Side-chain changes in a nanobody against a LAGLIDADG homing endonuclease domain-containing protein

The target, a homing endonuclease LAGLIDADG domain-containing protein from Chloroflexota (possibly a single domain of it): MQKVYLRNKPKQVAEYPSLANEKILHFSLQDSLPAGHTLVLNTTFGTLSYLSCENGMPRLVRQEQFTNTEMSVLMPLLEMFPYYCPYEVLYGSFYGDGKISEANTARGRERLEQAEIEGTWDQELRPIRCALSRTRLKIRAFGIDISSILATGYILLVSGQSIREEAMSR

The starting nanobody: EVQLVESGGGLVQPGGSLTLSCAASGFTVSSYNMAWYRQAPGKKRELVAFISTLGITIYMDSVKGRFTISRDNAKNSVYLQMNSLRAEDTAVYYCAANDSDDDFDSWGQGTLVTVSS

The two are predicted to dock like this:
């Protein structure tokens, strides 16, 4: 089961440049998936595929389509896993066409700080919460949930159990 | 009526232990994310520990290995076991609950923990 410690500072993790620049991204979720299982995201088409590689042969277990808006919140959640994703990172990605960058995060932070001062915090986050809700419904098919951490951000929660293929046979 | 009631706070010496309790009424703790937050004087409230509906736990880095969050569904309660306490842990501790969509949230009134020699 996933156990996460909040960081005092973001840890500099070596990026996978080919993953960040490719149309196809692979996520092992730091071994939170069963052995031989992986997630593959096609960023051009917004397609997330759950693959099992048992007996040396990859097999498609489940697949789901995400809109550009849903991708813009899903990407930072996947990138931050197993850690939570702060509101400013989600905001920056949502309004930055899914691009996760320090510049977008800083802009998101500034906007959310101003929204708190103006009393418009809930209004500013509503489109992002709507996108998260839609994304949550789709990603549950993969044994993955998106959970709110009150006053903090959002996190992916992974059960680690294999998912069933039954719905994919059609 | 939804209510969260914290108890177990008090004065303790550095290196000591306390167990905080949070009794819930009006909802089932197994159906919601549960968390402990703390607020020291002059500081913002911060997340200390979180437990999801699936039992996945999250801890702030400074309490790693010292604090444990747990849920007792039979008693409809959540606990924070605090060991190896330090002066920096002095704060009002709040129990909180929310759902995954943020359609529901609830906060307790808080319990004071003072770590002092």
């Amino acid at each position: 089961m996933q156990k996460v410690y909040l960081r005092n500072k973001p840890k500099q993790v070596a990026e996978y440049p080919s993953l960040a620049n490719e149309k196809i991204l692979h996520f092992s979720l730091q071994d939170s998936l069963p052995a031989g299982h992986t997630l593959v995201l096609n960023t051009t088409f917004g397609t997330l595929s759950y693959l099992s590689c048992e007996n040396g042969m990859p097999r498609l277990v489940r697949q789901e389509q995400f809109t550009n808006t849903e991708m813009s919140v899903l990407m930072p959640l996947l990138e931050m896993f197993p850690y939570y994703c702060p509101y400013e990172v989600l905001y920056g990605s949502f309004y930055g066409d899914g691009k996760i960058s320090e510049a977008n995060t800083a802009r998101g932070r500034e906007r959310l700080e101003q929204a708190e001062i103006e009393g418009t915090w809930d209004q500013e986050l509503r489109p992002i919460r709507c996108a998260l809700s839609r994304t949550r419904l789709k990603i549950r098919a993969f044994g993955i949930d998106i959970s709110s951490i009150l006053a903090t951000g959002y996190i992916l929660l992974v059960s680690g159990q294999s998912i069933r293929e039954e719905a994919m046979s059609r | 009526e939804v209510q969260l009631v914290e108890s177990g706070g008090g004065l303790v010496q550095p290196g000591g232990s306390l167990t905080l309790s949070c009794a819930a009424s009006g909802f089932t703790v197994s159906s919601y994310n549960m968390a402990w937050y703390r607020q020291a004087p002059g500081k913002k409230r911060e997340l200390v520990a979180f437990i999801s509906t699936l039992g996945i736990t999250i801890y702030m880095d400074s309490v790693k290995g010292r604090f444990t969050i747990s849920r007792d569904n039979a008693k409809n309660s959540v606990y924070l076991q605090m060991n190896s306490l330090r002066a920096e842990d002095t704060a009002v501790y709040y129990c909180a609950a929310n759902d995954s969509d943020d359609d529901f949230d609830s906060w307790g009134q808080g319990t004071l923990v003072t770590v002092s020699s």

Residues are numbered sequentially along each chain, without an antibody scheme. All structures and outcomes here are computed, and none has been tested by experiment.

The site centres on the target strand from I146 to I149, the loop residue L150, a neighbouring strand bearing Y154, I155 and L157, and a helix bearing R136. In the starting design, binder Y37, N98, D105 and W107 surround target L150, while binder L47 and F50 cover target I149. The CDR3 loop makes polar contacts with target R136, S148 and Y154, and CDR2 lies along the target's N-terminal segment. Each round starts from the best design so far and is compared with it.

Round 1 makes the change I56V in CDR2, and the design ranks better. Isoleucine touches target Q2 and L157, whereas the shorter valine touches L157 and I163. In CDR3, binder S100 also gains a backbone hydrogen bond with target S148, so the smaller side chain may let the whole binder settle more closely. V56 is carried forward.

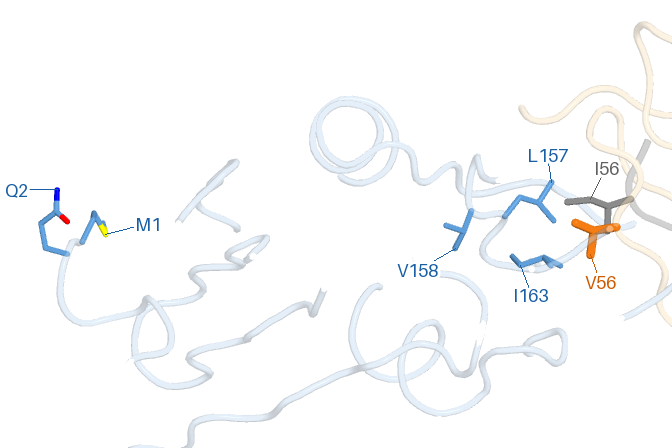
I56V beside target Q2, L157 and I163, with the old side chain in gray, the new one in orange and target residues in blue. Here and below, any dashes link polar atoms that lie close in one sampled model; the text goes by what most predictions agree on, which may be fewer bonds.

Round 2 combines F50Y, S52D and I58R in CDR2, for a large predicted loss. Beforehand, these positions meet target I149, L157 (only just) and I155, respectively; afterwards, the binder cannot be placed reliably. Charges may be unwelcome against this hydrophobic surface, though no single change can be blamed.

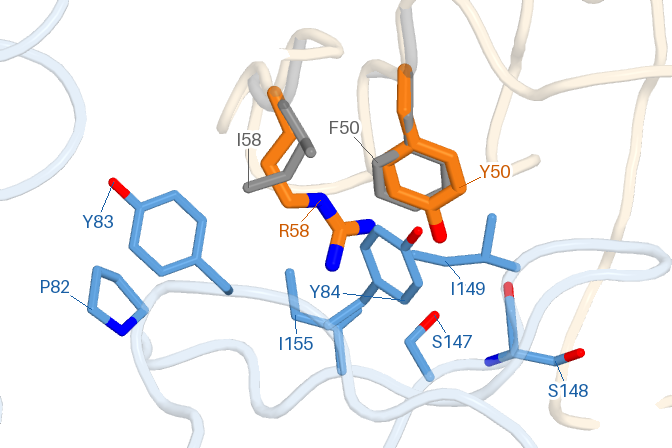
I58R and F50Y, laid onto the earlier design's pose, with target Y83, Y84, I149 and I155.

With G55D in round 3, the ranking is about the same. Neither residue holds a contact with the target from this CDR2 position, which may be why the charge is tolerated. Binder N98 loses its hydrogen bond to the side chain of target S148 at no evident cost. G55 stays.

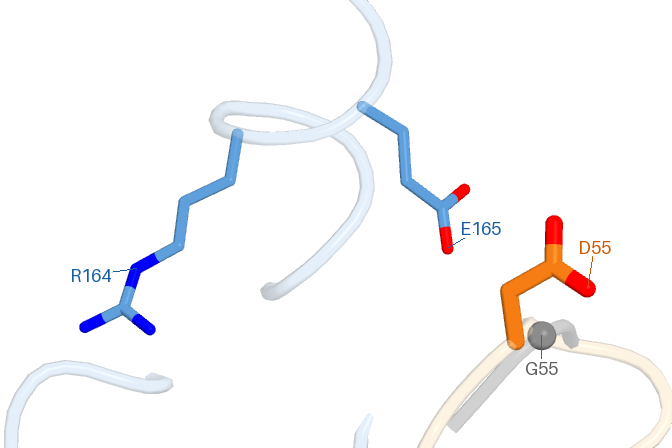
G55D with target R164 and E165.

Round 4 tries S100G in CDR3 and yields a predicted gain. Serine's hydrogen bonds to target D145 and S147 disappear, but the backbone still bonds to target R136 and S148, and binder I58 now reaches target Y84. The main chain seems to do the useful work here, and glycine may give it more room beside the strand. G100 is kept.

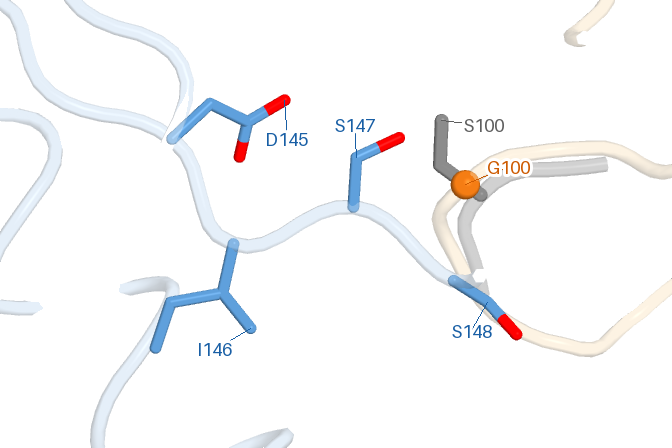
S100G with target D145, S147 and S148.

D102F, in round 5, ranks far worse. This CDR3 aspartate hydrogen-bonds to target S148 and Y154, and with phenylalanine no dependable complex emerges. A carboxylate suits those hydroxyl groups, whereas a bulky nonpolar ring probably leaves them unsatisfied.

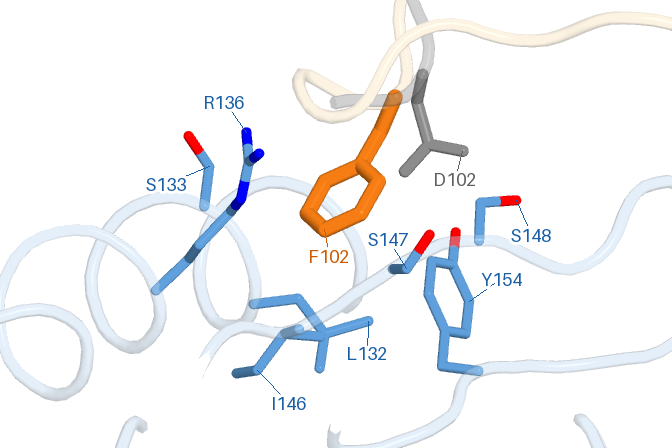
D102F with target R136, S148 and Y154.

In round 6, G100T ranks worse. Threonine preserves the backbone bonds to target R136 and S148 and rests against S147, but binder Y37 loses its packing with target L150. A branched side chain may nudge the loop enough to loosen the fit nearby.

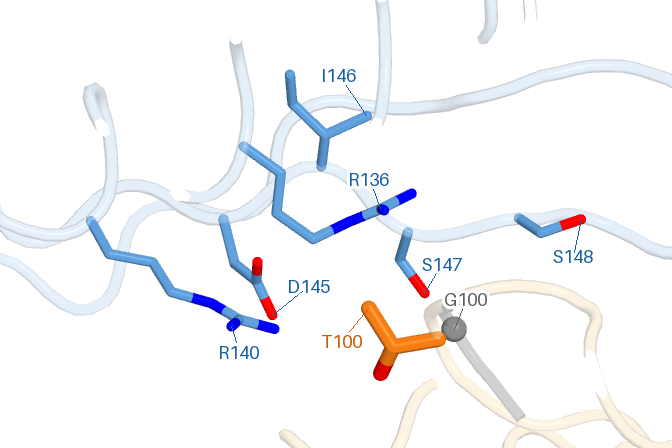
G100T with target R136, S147 and S148.

Round 7, Y59A in CDR2, leaves the ranking essentially level. Although Y59 lies against the target's N-terminal segment in the starting design, it has no lasting contact in the best design so far, and neither does alanine. Binder L47 picks up target T152 without apparent benefit, and Y59 stays.

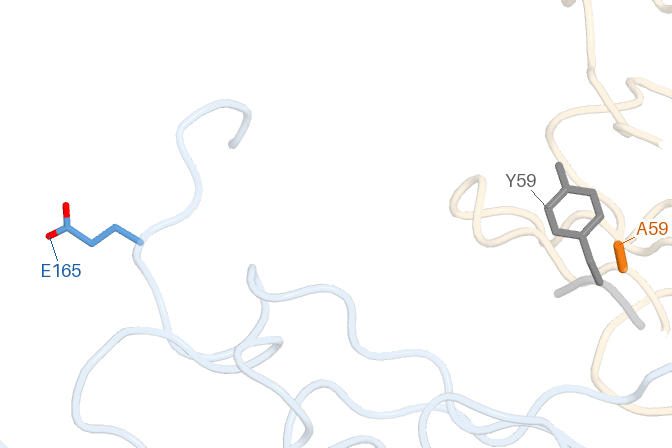
Y59A with target E165.

Round 8 introduces N98L in CDR3, and the predicted loss is large. Asparagine hydrogen-bonds to the backbone of target S148 and leans on L150. Leucine cannot form that bond, and its forked shape may fit too poorly to compensate, but the variant's placement is too uncertain to tell.

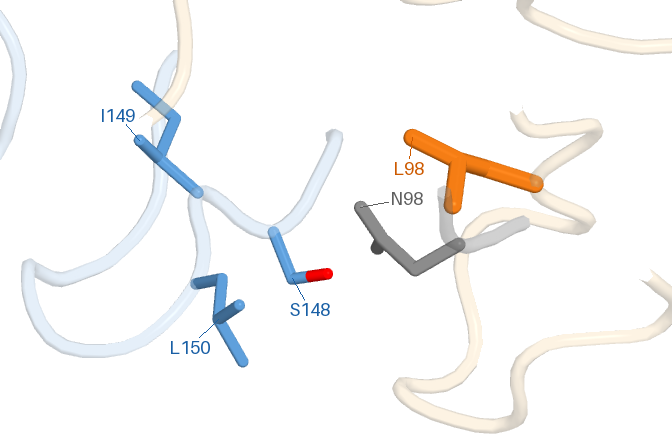
N98L with target S148, I149 and L150.

N98T, in round 9, ranks far worse. Threonine keeps none of asparagine's contacts, and the binder shifts. Its T57 and I58 engage target V4, while its F50 leaves target I149 and its S52 leaves target L157. Position 98 thus appears to help seat the whole interface.

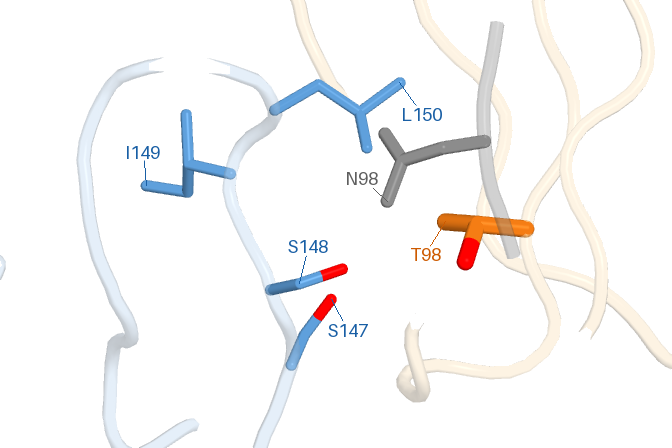
N98T with target S147, S148, I149 and L150.

Round 10 brings I51E, S52W and Y59Q together in CDR2, at a large predicted loss. Of the original residues only S52 touches the target, at L157, and the variant finds no convincing position. Tryptophan could crowd that spot, or glutamate could disturb the nanobody's own packing; the effects cannot be separated.

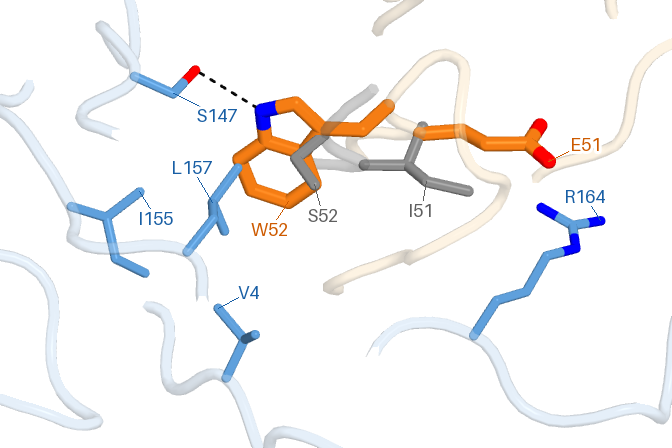
S52W and I51E with target I155 and L157.

F50I, V56H and D102W make up round 11, which ranks far worse. The replaced residues contact target I149, Q2 and L157, and S148 and Y154, respectively, and the new complex is too uncertain to read. The result echoes the aromatic change at 102 in round 5, although the other changes may contribute.

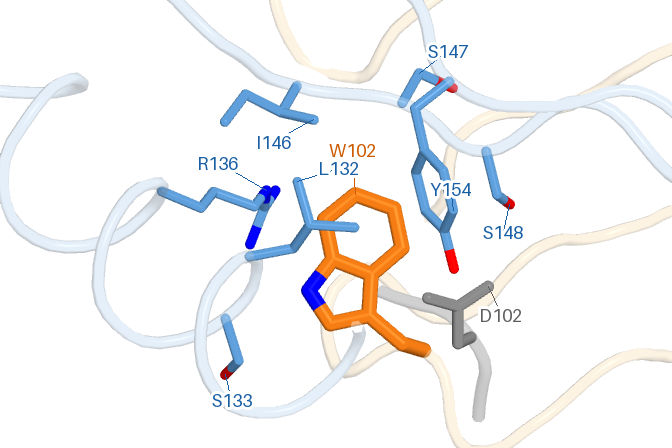
D102W with target R136, S148 and Y154.

Round 12 combines F50Y, N98F and D105N, and the design ranks better. Binder Y50 keeps target I149 and adds I155. Binder F98 gives up the bond to target S148 and lies across both I149 and L150, while N105 in CDR3 touches target L150 as aspartate did. Elsewhere, binder L47 gains target Y84 and T152, binder N33 loses its bonds to target S147 and S148, and binder L54 leaves target L157. Broader hydrophobic packing plausibly outweighs the lost polar contacts, but the credit belongs to the set. All three changes are carried forward.

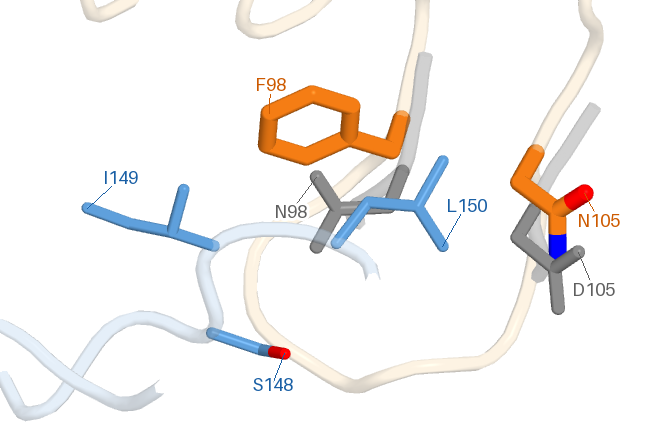
N98F and D105N with target S148, I149 and L150.

In round 13, G100N gives a large predicted loss. Asparagine hydrogen-bonds to target S147 and retains the backbone pairing with S148, but the backbone bond to target R136 is gone. As with serine and threonine, touching target S147 does not seem to repay the cost of a side chain here.

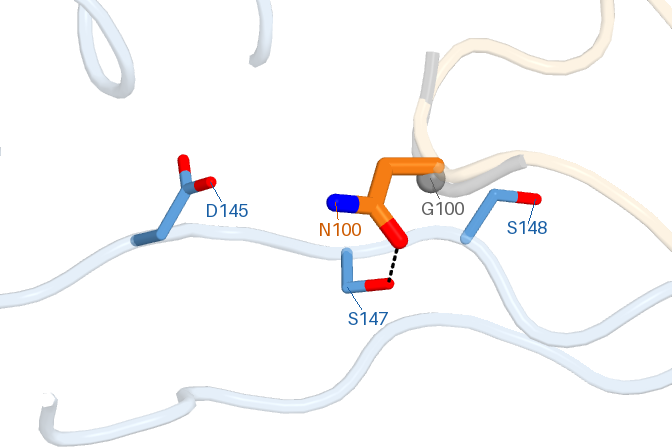
G100N with target D145, S147 and S148.

Round 14 tries S31D, Y50F and S52T, and ranks far worse. Position 31 in CDR1 has no stable contact either way, and T52 meets target L157 as serine does. F50 keeps target I149 but loses I155, and binder L47, V56 and G100 lose their contacts with target T152, L157 and R136, respectively. This is consistent with a role for tyrosine at 50, without isolating it.

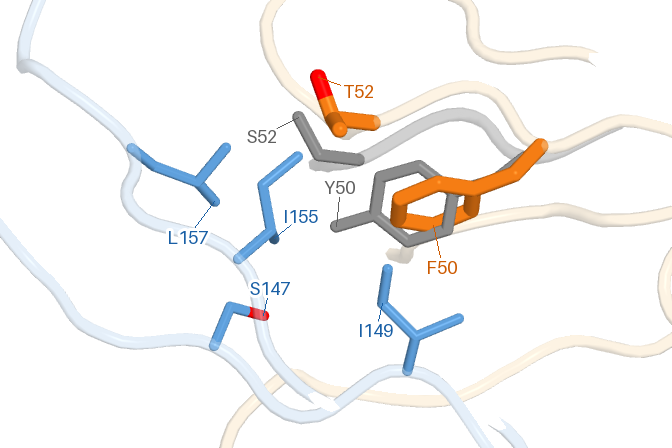
Y50F and S52T with target I149, I155 and L157.

Y59F, F98I and G100L, in round 15, produce a large predicted loss. Binder Y59 only grazes target Y83, whereas F98 covers target I149 and L150 and G100 bonds to target R136 and S148. The variant has no trustworthy placement, and the CDR3 changes are the likelier causes.

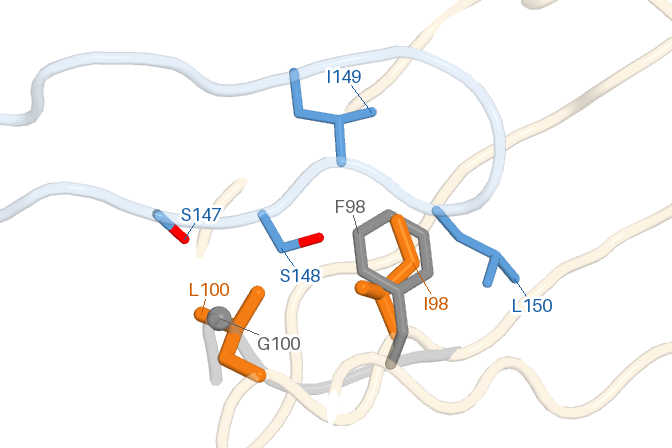
G100L and F98I, laid onto the earlier design's pose, with target S147, S148, I149 and L150.

Round 16 makes F98L alone, and it ranks far worse. Without the ring over target I149 and L150, the binder no longer docks reliably. Leucine now fares badly in two backgrounds, suggesting that hydrophobicity is not enough. Asparagine and phenylalanine both end in a flat group, which may be the shape this spot accepts.

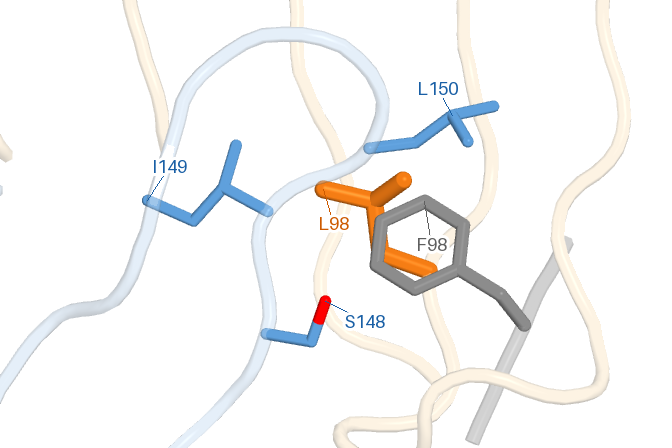
F98L with target S148, I149 and L150.

Round 17 joins Y59H, D101S and D102H, for a large predicted loss. H59 loses a marginal contact with target Y83, and S101 forfeits the salt bridges to target R136 and R140. H102 still bonds to target S148 and touches L150, but no longer bonds to Y154. The binder shifts and its G100 loses its backbone bonds, so the aspartates may together anchor CDR3.

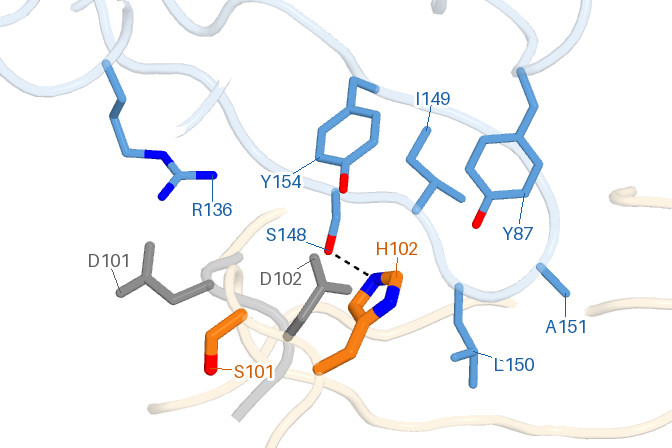
D102H and D101S with target R136, S148, L150 and Y154.

The best design overall is that of round 12, carrying F50Y, I56V, N98F, S100G and D105N. It ranks far better than the start, and its interface is predicted with confidence.

Its sequence: EVQLVESGGGLVQPGGSLTLSCAASGFTVSSYNMAWYRQAPGKKRELVAYISTLGVTIYMDSVKGRFTISRDNAKNSVYLQMNSLRAEDTAVYYCAAFDGDDDFNSWGQGTLVTVSS

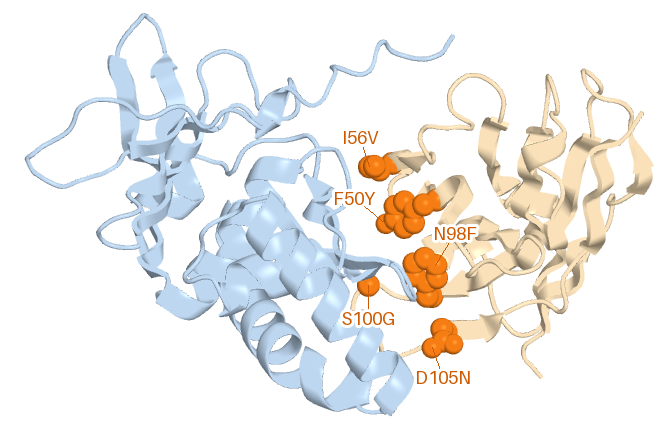
The whole final complex, with the target in pale blue, the binder in pale orange and the side chains that differ from the start as orange spheres.

The predictions favor a binder that covers target I149 and L150 with aromatic and hydrophobic side chains: Y37, L47, Y50, F98 and W107. Beside these, binder I58 meets target Y83, Y84 and I155, and the compact S52 and V56 meet target L157. On the polar side, they favor glycine at binder position 100, whose backbone bonds to target R136 and S148, an aspartate at 101 facing target R136 and R140, and another at 102 for target S148 and Y154. Binder K44 adds a salt bridge to target E116.

Binder positions 55 and 59 tolerate the single changes tried. The predictions disfavor a side chain at 100, leucine or threonine at 98, and phenylalanine at 102. Charged or bulky replacements along the hydrophobic face of CDR2 also look best avoided, though that evidence comes only from combined changes.